The starting design is a nanobody, a single antibody domain of 113 residues, modelled against a TerB family tellurite resistance protein from Bacillota. Every structure here is a computed model, and every verdict on binding comes from predicted interface scores rather than measured affinities. Residues are numbered sequentially along each chain shown.

Target sequence: MKQVQKIAYVKALMYIAAADENVDETERQQFTQLGDLYGLTDSEISQVADSVIKKEESLESILGNITDRSTQLLLMYDLMAICYVDNNYSLAEKNNMRTITRIMGIEEAKLIEMESVMEESVTLHKKINSILEKQGDAQNENW
Starting nanobody: DVQLVESGGGLVQPGGSLRLSCAASESDIEFFVMAWYRQGPGEQRELVAVIAGGGEAVYADSVKGRFTISRDNAKNMVYLLMSNLRPEDTAVYYCNRLFGKPWGQGTQVTVSS

Structure prediction before any mutation:
Amino acid sequence: MKQVQKIAYVKALMYIAAADENVDETERQQFTQLGDLYGLTDSEISQVADSVIKKEESLESILGNITDRSTQLLLMYDLMAICYVDNNYSLAEKNNMRTITRIMGIEEAKLIEMESVMEESVTLHKKINSILEKQGDAQNENW
Amino acid sequence: DVQLVESGGGLVQPGGSLRLSCAASESDIEFFVMAWYRQGPGEQRELVAVIAGGGEAVYADSVKGRFTISRDNAKNMVYLLMSNLRPEDTAVYYCNRLFGKPWGQGTQVTVSS
Repeated sequence: MKQVQKIAYVKALMYIAAADENVDETERQQFTQLGDLYGLTDSEISQVADSVIKKEESLESILGNITDRSTQLLLMYDLMAICYVDNNYSLAEKNNMRTITRIMGIEEAKLIEMESVMEESVTLHKKINSILEKQGDAQNENW
Repeated sequence: DVQLVESGGGLVQPGGSLRLSCAASESDIEFFVMAWYRQGPGEQRELVAVIAGGGEAVYADSVKGRFTISRDNAKNMVYLLMSNLRPEDTAVYYCNRLFGKPWGQGTQVTVSS
């Protein structure tokens, strides 16, 4: 990816990760570290993290730097995967994904296809755990 | 809820190699953006490598050219192949979804002569 595309990609990931909630210090540190991994300079990292949290740049501007369909589809896939944190895909996150899809000019049918695949995978995993009699409550046993 | 178990750590001499494994209980881990993190003694946990849903990987500058993140979709596994290890790579290594919680127990890597 070109540097401009890397910046846009990282901004989009952070934007979705911050969409529903307050960004705590741990999440802000992860944003900084993610920017570093994608080869952003210290100045770019600081600006990107603050810009996303403060919503200083529009989604149209962020996504306008990602123009090829294969990169756009991969971004949609990665953003949706982040949205399925703890099997929770909120209405706000769904609306954000639809907006992103529309901005990039990707057909809504493709987004629906990706959502269906993600939901089927989660459902299949739950069925397999039930067959194997695994404790799906292992995390809940801490309470 | 994704349960992740890290393994493959150990004691190794400088210049050596290790392969860390991350096993998940959910069959859909291959759809997530997965990451390896590490936490050295007295340090904050840091992001080391990310593997995106399309298989693209990015790395911290400190490990580029030495570490390789990969996944095996059939086994629902994520790996970190570490080569040319240095004492500063000594840490507990954790696997997680990017921005994910909670953390597993991790696997200790110690690089010492």

The nanobody sits on a largely helical face of the target. Its third loop (CDR3) supplies Phe99, which lies among the target's Ala17, Gln30, Phe31 and Ile82; Leu98, against Leu34; and Arg97, which hydrogen-bonds to the backbone of Tyr84 and rests on Val85. From CDR1, Phe31 meets Tyr77, Val117, Met118 and Ser121, while Phe32 touches Ala81 and Val33 touches Asp78. The backbones of Ser25, Glu26 and Ser27 hydrogen-bond to His125. From CDR2, Val50 and Val58 cover Leu37, and the backbone of Gly53 bonds to Asp78. Framework residue Leu47 adds contacts with Gln33, Leu34 and Leu37. This design is the first parent.

## Mutant 1: R97F

Here the CDR3 substitution R97F is predicted to lower binding by a wide margin, so the parent stays. Arg97 had used its side chain to hydrogen-bond to the backbone of the target's Tyr84, while also lying against Val85. Phenylalanine could still offer a hydrophobic surface to Val85, but it cannot make that hydrogen bond, which is probably what hurt. The model gave no reliable placement for the new side chain.

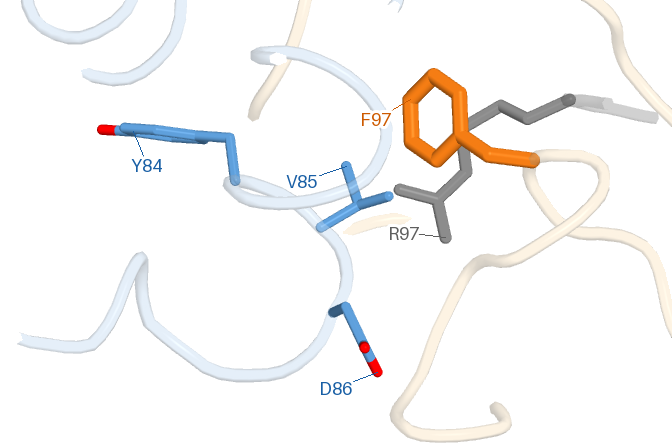
Close-up of R97F near the target's Tyr84, Val85 and Asp86, with the old side chain in gray, the new one in orange and the target's residues in blue. Each close-up shows one of several predicted models, with close polar atoms joined by dashes; some don't hold up in repeat predictions, and the text doesn't count them.

## Mutant 2: S27A/F99D

For the S27A/F99D variant, we'd expect binding to be far weaker than the parent's, and the parent is kept. Ser27, in CDR1, bonded to the target's His125 through its backbone, which alanine also has. Phe99, in CDR3, was surrounded by Ala17, Gln30, Phe31 and Ile82. Aspartate would put a negative charge in that mostly hydrophobic setting, a plausible source of the loss, though the pair was never separated. No trustworthy contacts emerged for either new residue.

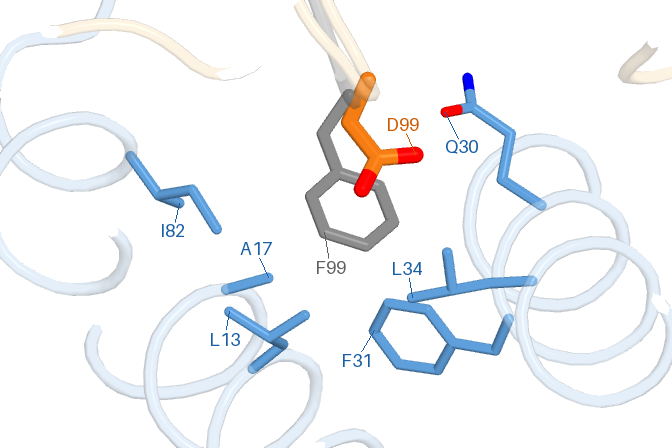
Close-up of F99D, laid onto the parent's pose, with the target's Leu13, Ala17, Gln30, Phe31, Leu34 and Ile82.

## Mutant 3: R97K/L98W

The likely effect of R97K/L98W is that binding gets much weaker; the parent is unchanged. Both residues are in CDR3. Arg97 held the backbone of the target's Tyr84, and Leu98 filled a spot against Leu34. Lysine keeps the positive charge but has a different, smaller polar end group, while tryptophan is far bulkier than leucine. That extra bulk may be the problem, but the two changes came together and the modelled interface was too uncertain to assign blame.

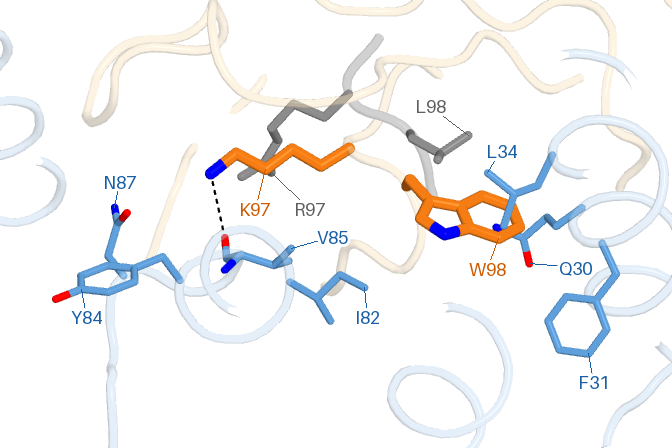
Close-up of L98W and R97K beside the target's Gln30, Phe31, Leu34, Ile82, Tyr84, Val85 and Asn87.

## Mutant 4: L98Y

It is the L98Y variant whose binding is assessed here, and that binding is predicted to be far weaker than the parent's. The parent therefore carries on. With only one substitution, the result belongs to position 98 alone. Leu98 had been a compact hydrophobic contact for the target's Leu34. Tyrosine is larger and carries a polar hydroxyl, and probably fits this site poorly for those reasons. The prediction could not settle where its ring would go.

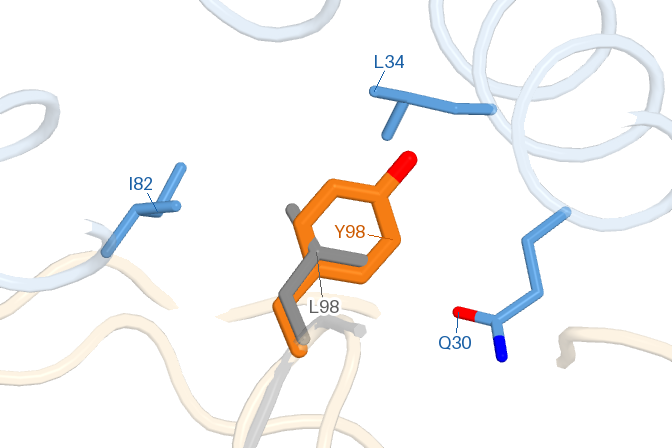
Close-up of L98Y, laid onto the parent's pose, near the target's Gln30, Leu34 and Ile82.

## Mutant 5: Y59L/L98D

If the nanobody undergoes Y59L/L98D, its complex with the target is expected to form far less readily, and the parent remains in place. Tyr59, at the end of CDR2, made only marginal contact with the target's Leu37. Leu98 had the more substantial role, against Leu34. Replacing it with a charged aspartate beside a hydrophobic partner is the likelier cause of the drop, although the pairing leaves a share for Y59L. The new contacts could not be modelled with confidence.

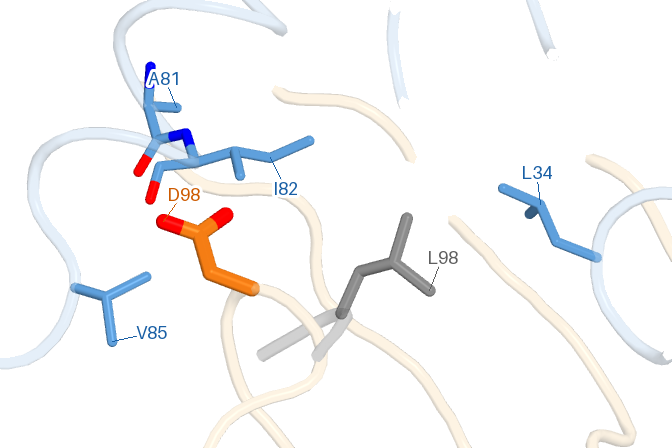
Close-up of L98D, laid onto the parent's pose, with the target's Leu34, Ala81, Ile82 and Val85.

## Mutant 6: E26Y/V33G

Here E26Y/V33G is predicted to lower binding, plainly though not drastically, and the parent is retained. Both positions are in CDR1. Glu26 reached the target's His125 through its backbone, so its side chain was not making that bond. Val33 did use its side chain, against Asp78, and glycine has none to offer. That lost contact may have contributed, but the pair cannot be untangled, and the mutant's own interface was not reliably resolved.

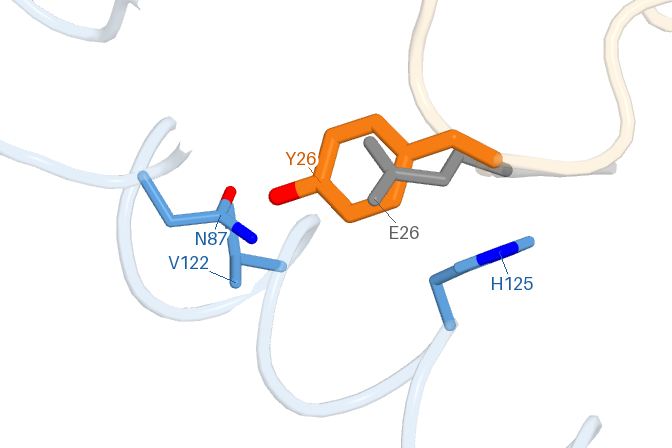
Close-up of E26Y, laid onto the parent's pose, near the target's Asn87, Val122 and His125.

## Mutant 7: S27N/G53Q

For the S27N/G53Q variant, we'd expect binding to be weaker than the parent's, so neither substitution is carried forward. Ser27 in CDR1 and Gly53 in CDR2 both worked through their backbones, bonding to the target's His125 and Asp78 respectively. Asparagine and glutamine keep a backbone but add larger side chains. Crowding is possible, especially where glycine had no side chain at all, yet the old contacts do not really explain the result and the new ones are uncertain.

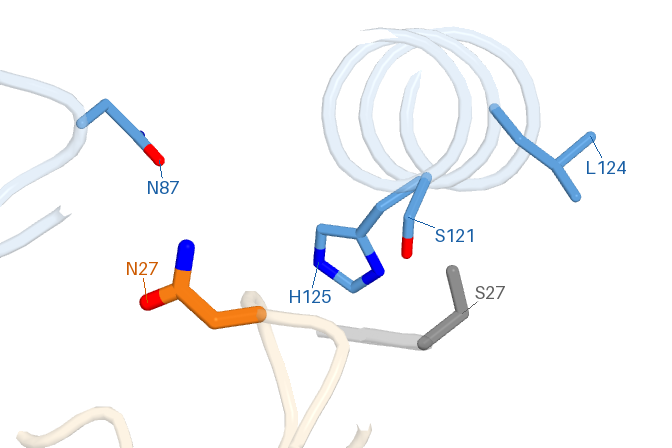
Close-up of S27N, laid onto the parent's pose, near the target's Asn87, Ser121, Leu124 and His125.

## Mutant 8: Y59W/L98S

The likely effect of Y59W/L98S is that binding gets much weaker, leaving the parent as it was. Tyr59 again had little to lose, with just a slight contact to the target's Leu37. Leu98 was the residue lying against Leu34, and serine is both smaller and more polar. A lost hydrophobic contact there probably matters, although Y59W may share responsibility. No dependable arrangement was predicted for either replacement.

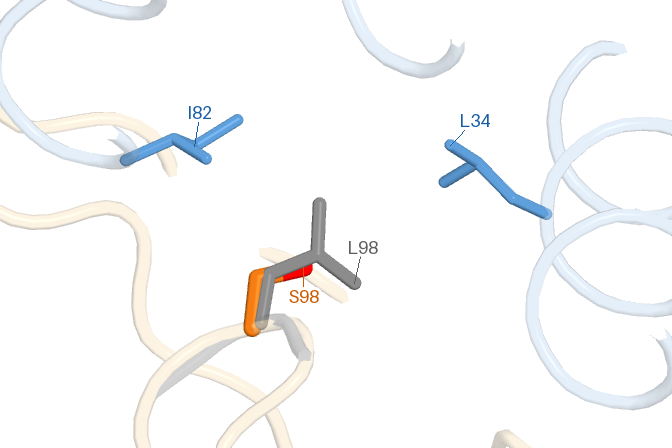
Close-up of L98S, laid onto the parent's pose, with the target's Leu34 and Ile82.

## Mutant 9: F32S

It is the F32S variant whose binding is assessed here, and that binding is predicted to be stronger than the parent's. F32S becomes the new parent. In CDR1, Phe32 had rested on the target's Ala81; Ser32 is small and polar and scarcely reaches it. The mutant thus gave up a hydrophobic contact and gained none in its place, so the contacts do not explain the improvement.

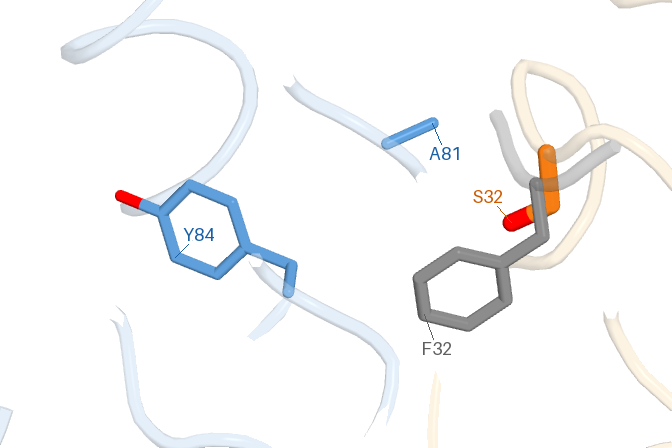
Close-up of F32S beside the target's Ala81 and Tyr84.

## Mutant 10: V50Y

If the new parent undergoes V50Y, its complex with the target is expected to form far less readily, and the substitution is dropped. Val50 sits in CDR2, with its small hydrophobic side chain against the target's Leu37. Tyrosine is much bulkier and brings a hydroxyl group, so it probably does not fit the space that valine occupied. The modelled position of the new ring was not reliable.

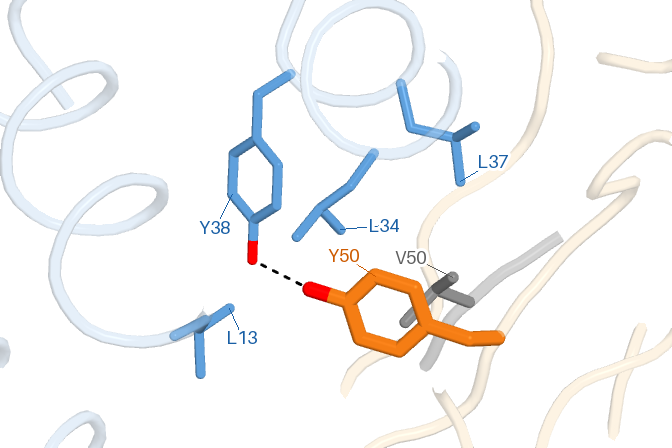
Close-up of V50Y near the target's Leu13, Leu34, Leu37 and Tyr38.

## Mutant 11: G53A

Here G53A is predicted to keep binding about steady, and the F32S parent stays. Gly53, in CDR2, bonded to the target's Asp78 through its backbone. Ala53 kept that bond and laid its methyl group on Tyr77, while Arg97 picked up a hydrogen bond to the backbone of Val85. These look like gains, but they did not register as stronger predicted binding. A methyl group is a small addition, which may be why.

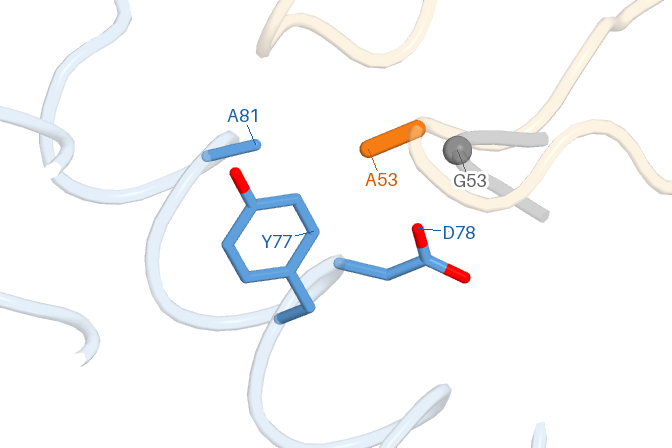
Close-up of G53A with the target's Tyr77, Asp78 and Ala81.

## Mutant 12: E26N/F99N

For the E26N/F99N variant, we'd expect binding to be far weaker than the parent's, which remains in use. In this parent, Glu26 lay near the target's Asp137, negative charge facing negative charge, and asparagine would remove that clash. Phe99 was still set among Ala17, Gln30, Phe31 and Ile82. Swapping its hydrophobic ring for a polar amide probably outweighed any relief at position 26, though the two were not tested apart and no firm new contacts were seen.

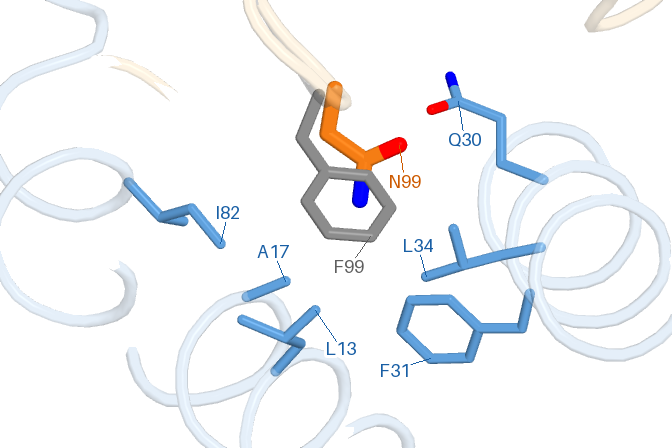
Close-up of F99N, laid onto the parent's pose, with the target's Leu13, Ala17, Gln30, Phe31, Leu34 and Ile82.

## Mutant 13: F31P

The likely effect of F31P is that binding gets much weaker, so the parent is kept. Phe31, in CDR1, had its ring against the target's Tyr77. Pro31 touched Met118 instead. Elsewhere, the Gln44 hydrogen bond to Gln29 and the Gly53 backbone bond to Asp78 both disappeared. Losing an aromatic side chain next to Tyr77 is a reasonable explanation, and the substitution stood alone, so the loss does trace to this position.

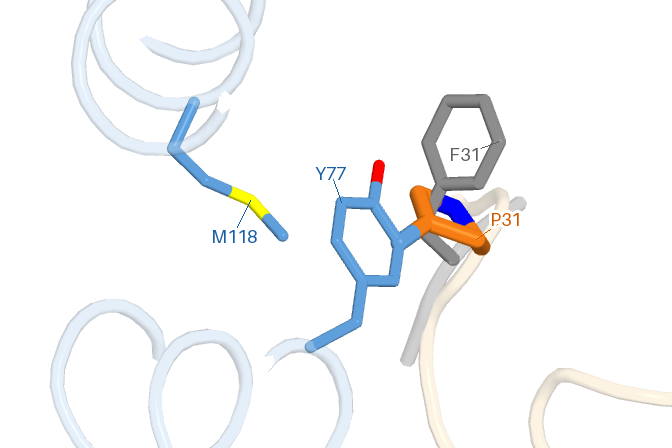
Close-up of F31P near the target's Tyr77 and Met118.

## Mutant 14: L98I/K101H

It is the L98I/K101H variant whose binding is assessed here, and that binding is predicted to be weaker than the parent's, which stays. Ile98 kept the contact with the target's Leu34 and added one with Ile82, as might be expected of a hydrophobic residue the same size as leucine. Lys101, also in CDR3, had grazed Asp86, and His101 found no lasting partner. The Ser27 backbone bond to His125 was lost too. Weakening the positive charge near Asp86 may have cost something, but the pair leaves this open.

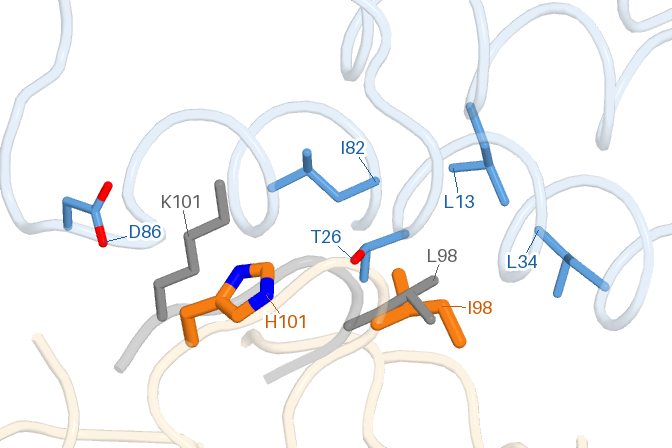
Close-up of L98I and K101H with the target's Leu13, Thr26, Leu34, Ile82 and Asp86.

## Mutant 15: F31I/L98G

If the parent undergoes F31I/L98G, its complex with the target is expected to form far less readily, and neither change is kept. Phe31 lay against the target's Tyr77, and Leu98 against Leu34. Isoleucine is hydrophobic but not aromatic, and glycine has no side chain with which to meet Leu34. Less hydrophobic surface is the likely common thread, but the shares cannot be divided, and the predicted interface was unclear.

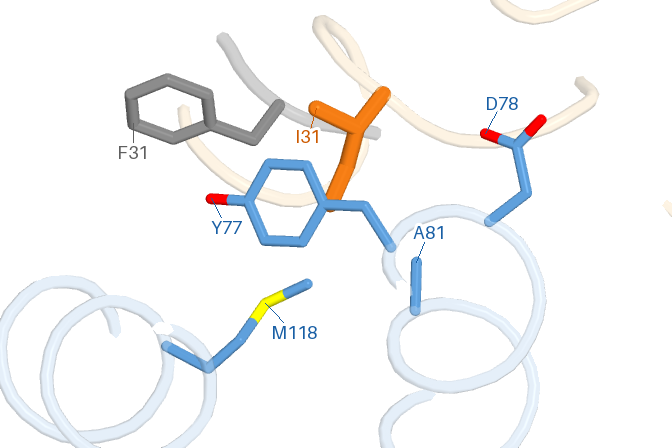
Close-up of F31I near the target's Tyr77, Asp78, Ala81 and Met118.

## Mutant 16: E30F/G53A

Here E30F/G53A is predicted to raise binding, and the double mutant becomes the parent. Glu30, in CDR1, had no lasting contact with the target; Phe30 lay against Ser121 and His125. Ala53 again touched Tyr77 and kept its backbone bond to Asp78. The Ser27 bond to His125 and the Phe99 contact with Ile82 were lost. Since G53A alone had been neutral in the same parent, the gain probably depends on E30F, through its new aromatic surface, or on the two together.

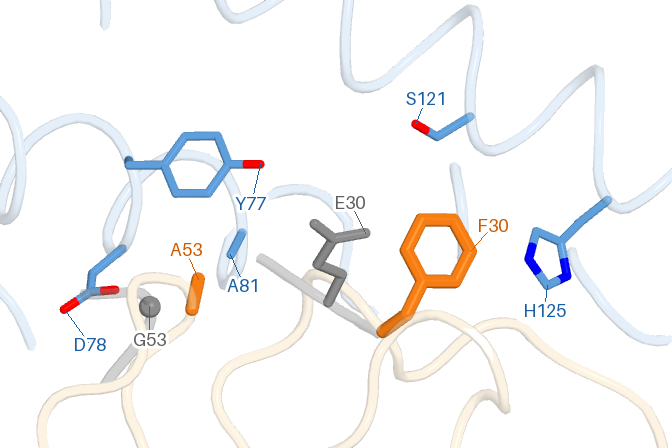
Close-up of G53A and E30F with the target's Tyr77, Asp78, Ala81, Ser121 and His125.

## Mutant 17: S32Y/A52R

For the S32Y/A52R variant, we'd expect binding to be stronger than the parent's, and both substitutions are carried forward. Ser32 had hardly touched the target; Tyr32 lay against Ala81, Tyr84 and Met118. Ala52, in CDR2, had only brushed Asp78, whereas Arg52 formed a salt bridge with it and a hydrogen bond to Tyr9. The nanobody also shifted: Leu98 and Phe99 both met Ile82, while Phe30 left Ser121 and His125, and Ala53 lost its bond to Asp78. Opposite charges at Arg52 and Asp78 offer a likely reason, but Tyr32 may deserve part of the credit.

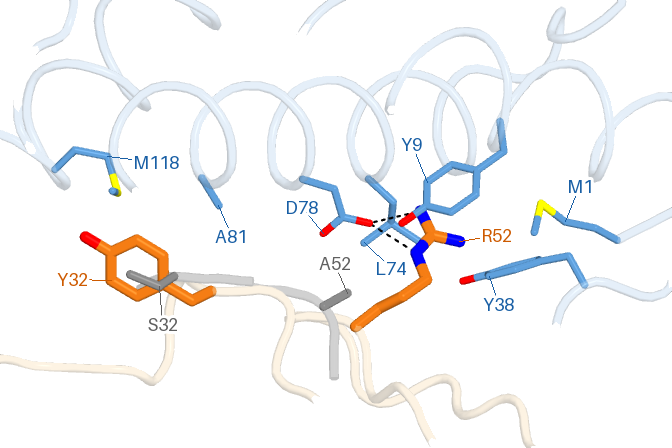
Close-up of A52R and S32Y with the target's Met1, Tyr9, Tyr38, Leu74, Asp78, Ala81 and Met118.

## Mutant 18: V33H/R52V

The likely effect of V33H/R52V is that binding gets much weaker, so the parent stands. Val33 had rested on the target's Asp78, and Arg52 had paired with that same aspartate while reaching Tyr9. Valine at position 52 can make neither the salt bridge nor the hydrogen bond, which probably accounts for some of the loss. V33H came along with it, however, and the new interface was not confidently modelled.

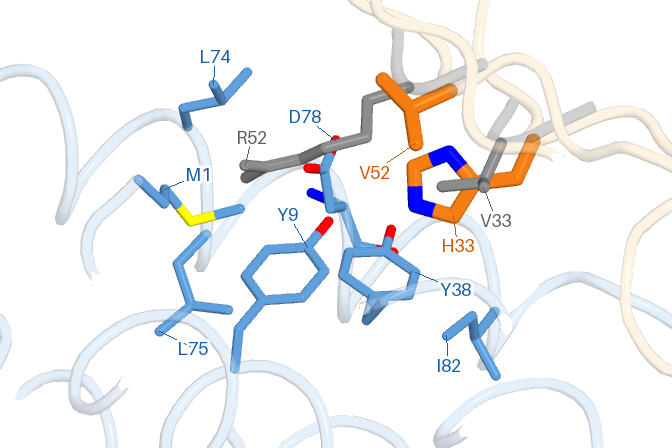
Close-up of R52V and V33H near the target's Met1, Tyr9, Tyr38, Leu74, Leu75, Asp78 and Ile82.

## The final design

The best design is the S32Y/A52R mutant, which differs from the start by E30F, F32Y, A52R and G53A. Its predicted binding is far stronger than the starting nanobody's, and its modelled interface is confident.

Final nanobody: DVQLVESGGGLVQPGGSLRLSCAASESDIFFYVMAWYRQGPGEQRELVAVIRAGGEAVYADSVKGRFTISRDNAKNMVYLLMSNLRPEDTAVYYCNRLFGKPWGQGTQVTVSS

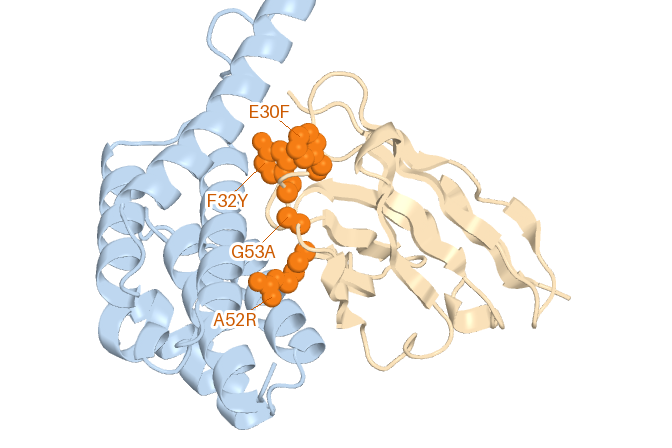
The whole final complex, with the target in pale blue, the nanobody in pale orange and the side chains that differ from the start shown as orange spheres.

## What this target wants from a binder

The predictions favor a hydrophobic core from CDR3, flanked by aromatic and charged contacts. Position 98 should hold leucine, facing the target's Leu34 and Ile82. Tyrosine alone failed there, and every other replacement lost in company, isoleucine less severely than the rest. Position 99 favors phenylalanine among Ala17, Gln30, Phe31 and Ile82; aspartate and asparagine both lost, though each had a partner. Arg97 should stay, since phenylalanine cannot replace its hydrogen bond to the target's backbone, and lysine did no better in a pair.

In CDR1, Phe31 suits the surface around Tyr77 and Met118, and proline there should be avoided. Position 32 is less simple: serine was predicted to beat phenylalanine, and tyrosine then did well alongside Arg52. Phenylalanine at position 30 looks helpful, though its first contacts did not survive the later shift. Val33 is best left alone, on the limited evidence of two paired losses.

In CDR2, Val50 should remain small, because tyrosine was costly beside Leu37. Arginine at position 52 suits the acidic Asp78 and nearby Tyr9, with the caution that it was never tested alone. Position 53 tolerates alanine, while glutamine lost in a pair. The backbone bonds from Glu26 and Ser27 to His125 came and went even as predicted binding improved, so they look secondary to the side chains that fill the center.